# Fitting a nanobody to a helical surface

How can a binder cover greasy side chains when charged ones lie right beside them? That is the problem posed by this largely helical site on a plasmid stabilization system protein from Planctomycetota, where leucines and alanines mix with arginine, lysine and glutamate. All structures and outcomes here are a model's predictions, unverified by experiment.

Target: MNYQVRVLAKARRDLESILRYIALKSPAGAARLLGRFQAEMKRLEREPYASAVAPEADEVGEEVRHALFRTRAGRTYRAIFVIVGEEVRILRVRGSGQPPVRDWELKE

Starting nanobody: QVQLQESGGGLVQPGGSLRLSCAASGLTFSDYFVSWYRQAPGKERELVATTAPNSGDTQYADSVKGRFTISRDNAKNTVSLQMNSLKPEDTAVYYCNLFSIPYLRITEYWGQGTQVTVSS

Residues are numbered sequentially along each chain, without an antibody numbering scheme. Every swap is in the binder, and each variant is compared with the baseline, the best design so far.

## The binding face and CDR2

In the model, do S35N, T58E and Y103R together tighten or loosen the complex? They loosen it greatly, leaving no reliable pose. S35 in CDR1 and T58 in CDR2 only graze target P27 and L24, respectively, while the backbone of Y103 in CDR3 hydrogen-bonds to target E16. Two charges arrive at once, and no single swap can be blamed.

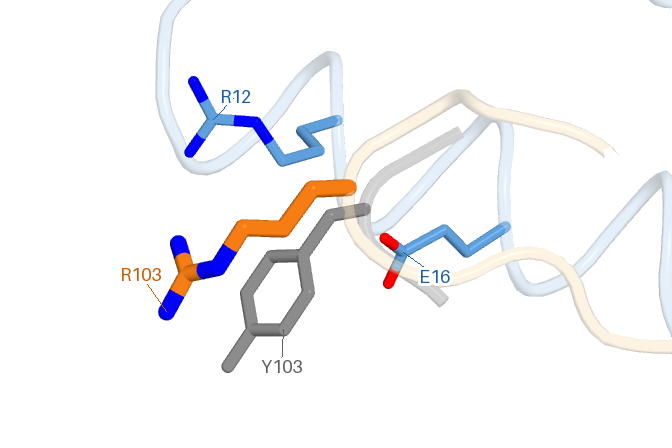
Y103R near target R12 and E16, with the old side chain gray, the new one orange and target residues blue. The close-ups each come from a single predicted structure, whose polar contacts are dashed; a bond that most other predictions lack is treated as absent in the text.

Is it true that T50E would impair recognition? Yes, severely: the model cannot settle on a complex. T50 in CDR2 rests against target L24, and glutamate probably pays dearly for shedding water beside a leucine that cannot offset its charge.

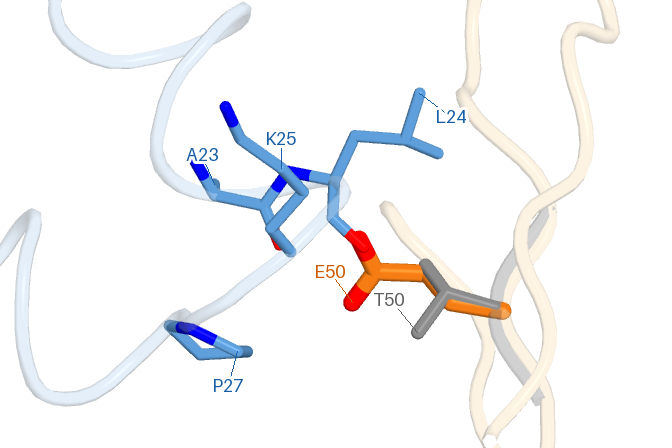
T50E laid onto the earlier pose, with target A23, L24, K25 and P27.

## Along CDR3

Should we expect L104W to boost binding? No, expect a decline. L104 nestles among target R12, L15, E16 and L34, hydrogen-bonding to E16 through its backbone. Tryptophan reaches target V7 and makes a backbone bond to Q38, but both it and Y103 lose their bonds to E16. The large ring seems to displace the loop.

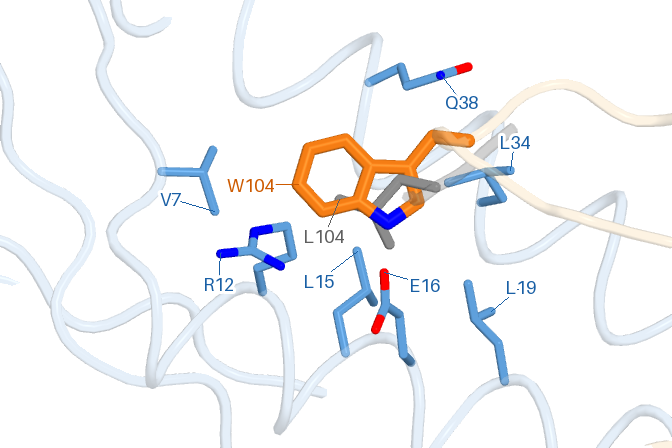
L104W with target V7, R12, L15, E16, L19, L34 and Q38.

Does F99Y sacrifice predicted binding strength? Yes, a great deal, and the pose becomes uncertain. F99 lies on target A23, P27 and A30, a small nonpolar patch where the added hydroxyl may find neither room nor a partner.

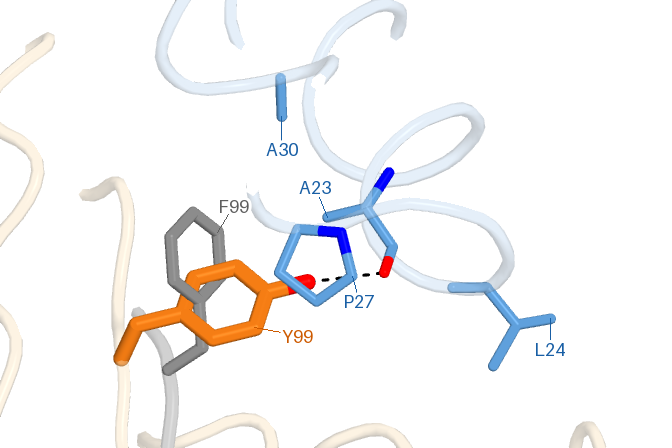
F99Y with target A23, L24, P27 and A30.

Might L104Q be expected to bind more poorly? Yes, far more poorly, with no dependable pose. Glutamine is close to leucine in size, so its polar amide probably makes a bad neighbour for target L15 and L34.

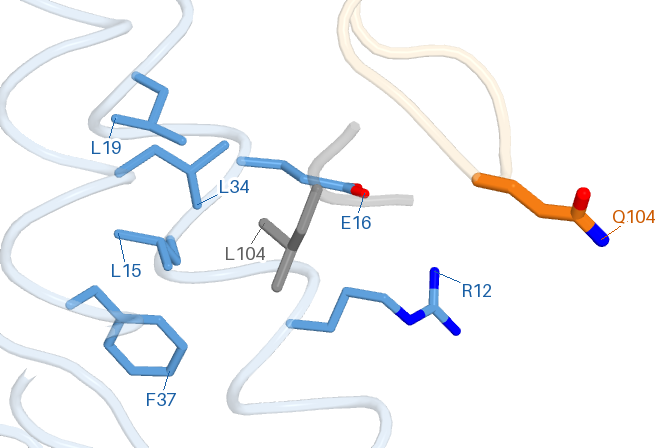
L104Q laid onto the earlier pose, amid target R12, L15, E16, L19, L34 and F37.

After P102K, does the modelled binder attach better? Yes, and this variant becomes the baseline. Proline only brushes target E16, and lysine only brushes E16 and R20, so these contacts explain little. Removing proline's ring may let the loop settle, or the positive charge may suit nearby E16.

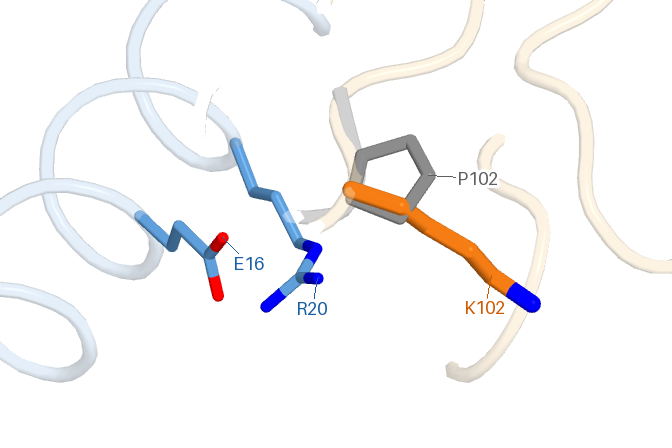
P102K beside target E16 and R20.

Does I101V tighten or loosen the modelled complex? Neither, appreciably, so isoleucine stays. Valine still touches target L19, though this position's backbone bond to target R20 disappears, as does the contact between binder L104 and target L34. A slightly smaller nonpolar side chain appears adequate.

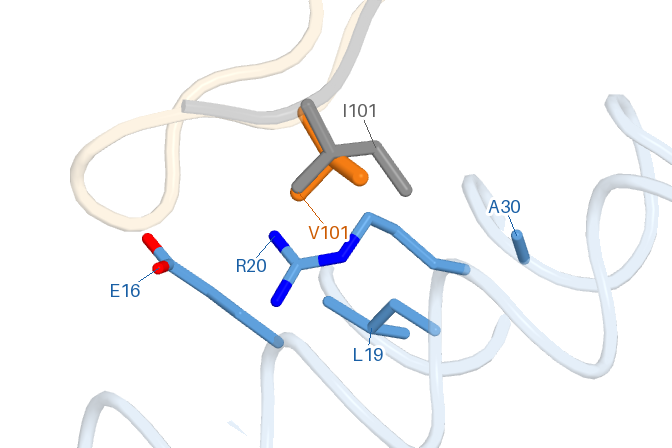
I101V with target E16, L19, R20 and A30.

## Across the middle of the interface

Would T50W impair recognition, as the model sees it? Yes, badly, and no convincing pose remains. Tryptophan could in principle pack against target L24, but it is probably too bulky for threonine's place. Together with the glutamate result, this suggests a need for something small and uncharged.

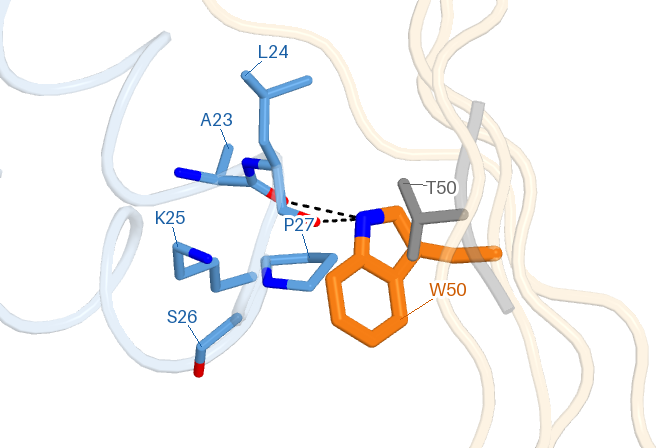
T50W with target A23, L24, K25, S26 and P27.

Is a boost in binding likely from F99E? No, a decline is predicted. In this baseline F99 covers target A23 and P27, whereas glutamate keeps only P27. Farther along the loop, Y103 loses its packing against target R12 and L104 loses target L34, hinting that position 99 helps seat all of CDR3.

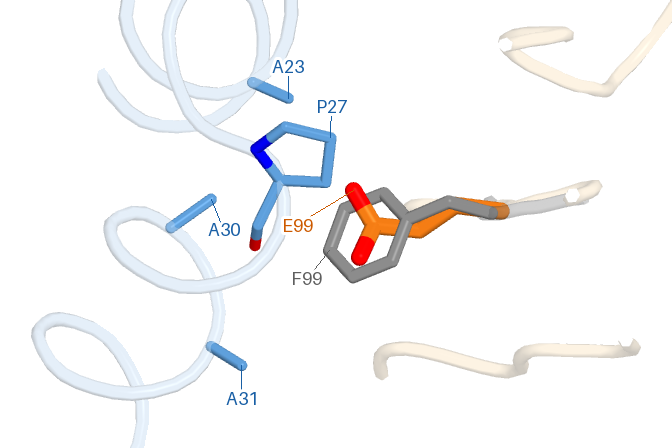
F99E with target A23, P27, A30 and A31.

Does L104A give up binding strength in the model? Yes, heavily, with no trustworthy pose left. Alanine is nonpolar, but its lone methyl probably cannot fill the space that leucine occupies between target L15 and L34.

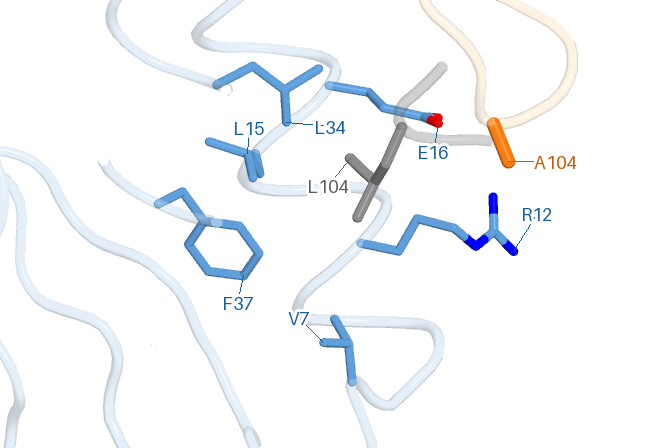
L104A laid onto the earlier pose, with target V7, R12, L15, E16, L34 and F37.

Might F99R bind more poorly than the baseline? Yes, poorer binding is expected. Like glutamate, arginine keeps target P27 but gives up A23, and the same Y103 and L104 contacts vanish. Since opposite charges behave alike, the likely cause is the loss of a flat nonpolar face.

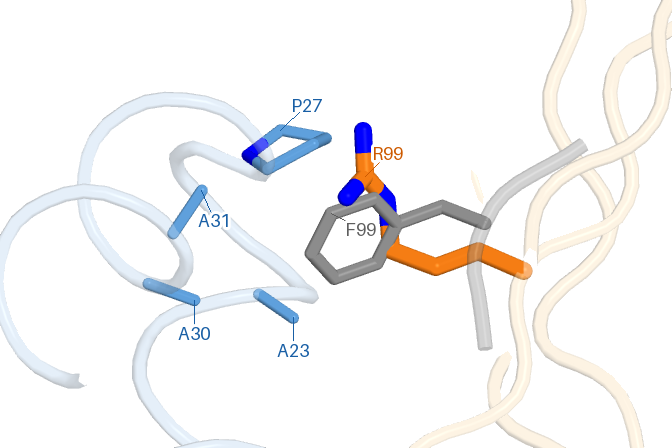
F99R with target A23, P27, A30 and A31.

## The CDR3 tip and CDR1

With L104F, is the binder predicted to attach better? No, it attaches less well. Phenylalanine retains target R12, L15 and L34 but, like tryptophan, trades the backbone bond to E16 for one to Q38. Y103 also slips off target R12. Aromatic rings seem tolerated better than alanine or glutamine, yet fit less neatly than leucine.

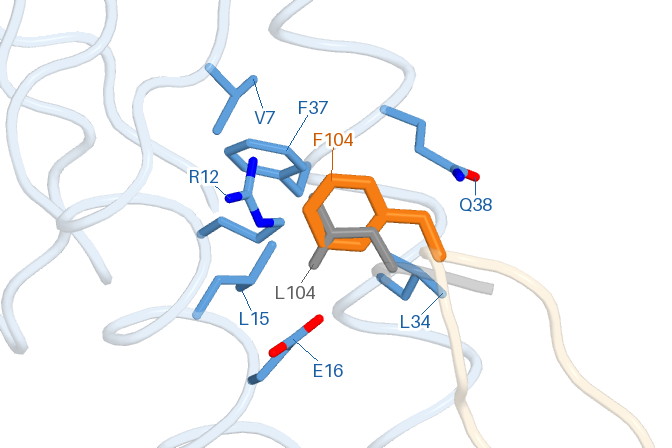
L104F with target V7, R12, L15, E16, L34, F37 and Q38.

Do F33L, Y103V and L104I together tighten or loosen the predicted complex? They loosen it so much that its arrangement is unclear. F33 in CDR1 normally covers target R20, A23 and L24, while Y103 and L104 hold target R12 and E16. Removing two rings and moving leucine's branch point may spoil the fit, but the effects cannot be separated.

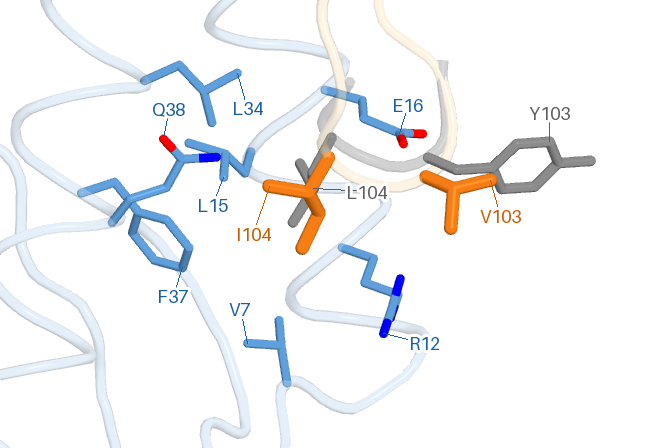
L104I and Y103V with target V7, R12, L15, E16, L34, F37 and Q38.

Is it true that S35Y would impair recognition? No, predicted recognition improves, and tyrosine joins the baseline. Serine makes no lasting contact, whereas tyrosine reaches target P27 and hydrogen-bonds to the backbone of A23, apparently filling a gap. T50 gains a bond to the backbone of target L24, and I101 gains contact with target E16. These gains seem to outweigh losing Y103's packing on target R12 and L104's bond to E16.

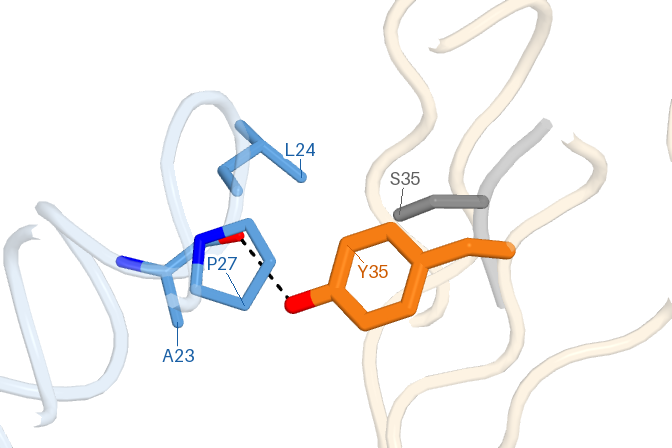
S35Y with target A23, L24 and P27.

## The flanks of CDR3 and their neighbours

Should we expect I106F to boost binding? No, expect a steep decline. Isoleucine sits against target A31 and L34, and phenylalanine keeps both while adding A30. The contacts do not explain the drop, though a rigid ring may crowd the helix.

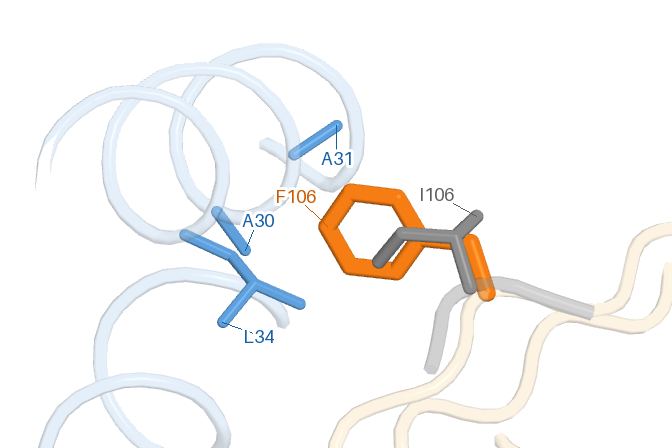
I106F with target A30, A31 and L34.

Do D57G, F99W and K102R together sacrifice predicted strength? No, strength improves, and all three enter the baseline. In CDR2, glycine all but gives up aspartate's contact with target L24, removing a charge beside that leucine. W99 covers target A23, P27 and A30 as phenylalanine does, and R102 still only skims target E16. The loop regains backbone bonds from I101 to target R20 and from L104 to target E16, plus Y103's packing on target R12. Which swap is responsible is unknown.

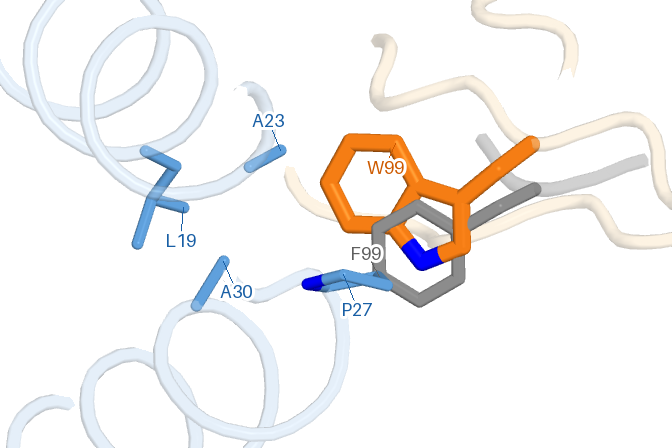
F99W with target L19, A23, P27 and A30.

Might Y103E be expected to bind more poorly? No, binding should be similar, and tyrosine stays. Glutamate preserves the packing on target R12 and the backbone bond to target E16, and adds a salt bridge to R12. That attraction may only repay the cost of stripping water from the charges.

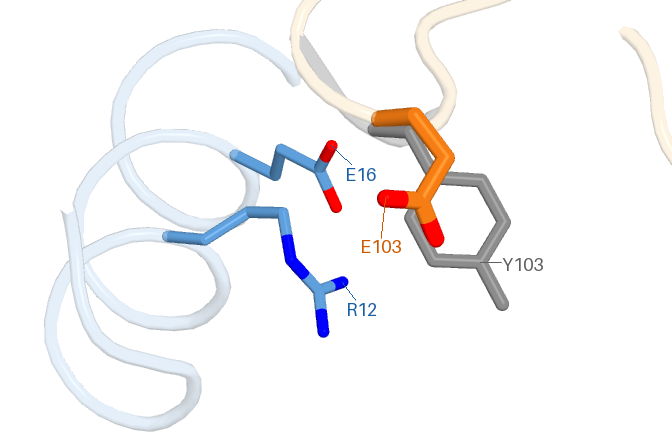
Y103E beside target R12 and E16.

After F33H, Y35N and L104R, does the modelled binder attach better? No, far less well, without a credible pose. F33 and Y35 between them cover target R20, A23 and P27, and L104 lies against target L15 and L34. All three swaps put more polar groups on largely nonpolar surface, a plausible shared cause.

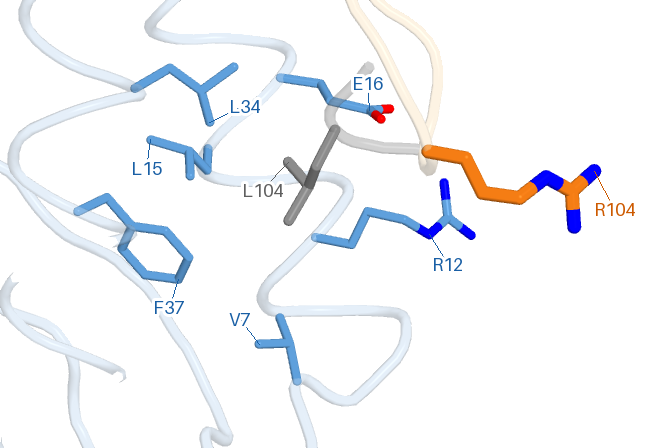
L104R laid onto the earlier pose, with target V7, R12, L15, E16, L34 and F37.

Does Y35F tighten or loosen the computed complex? Neither; it is about unchanged, so tyrosine remains. Phenylalanine cannot hydrogen-bond to the backbone of target A23, but it packs against both A23 and P27. The ring therefore seems to matter more than the hydroxyl.

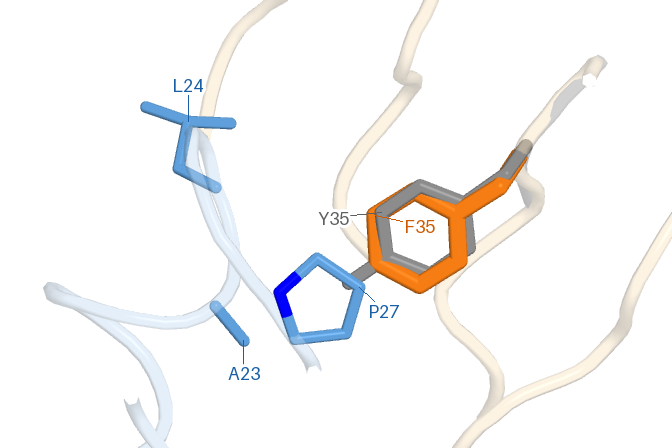
Y35F with target A23, L24 and P27.

## The whole interface

The best design carries S35Y, D57G, F99W and P102R, the last reached by way of lysine. It has a confidently modelled interface and is predicted to bind far better than the starting nanobody.

Its sequence: QVQLQESGGGLVQPGGSLRLSCAASGLTFSDYFVYWYRQAPGKERELVATTAPNSGGTQYADSVKGRFTISRDNAKNTVSLQMNSLKPEDTAVYYCNLWSIRYLRITEYWGQGTQVTVSS

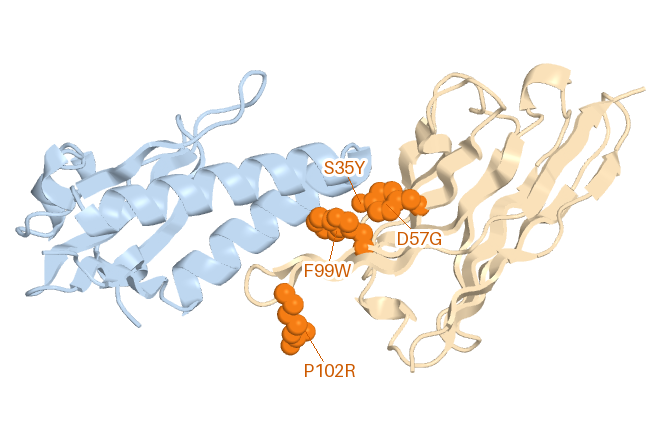
The final complex, with the target pale blue, the binder pale orange and side chains that differ from the start as orange spheres.

What does this target want? The predictions favor aromatic cover around its A23, P27 and A30: tyrosine or phenylalanine at binder position 35, and phenylalanine or, as tried in combination, tryptophan at 99. They favor small, uncharged T50 against target L24, and aliphatic L104 and I106 against target L15, A31 and L34. F33 and Q59 also line the interface, though neither is varied alone.

There is more freedom where CDR3's backbone binds target E16 and R20. Position 101 accepts isoleucine or valine, 103 accepts tyrosine or glutamate, and 102 does better with lysine than proline, with arginine in the best design. The predictions argue against charge or a tyrosine hydroxyl at 99, charge or bulk at 50, a ring at 106, and any tested replacement for leucine at 104.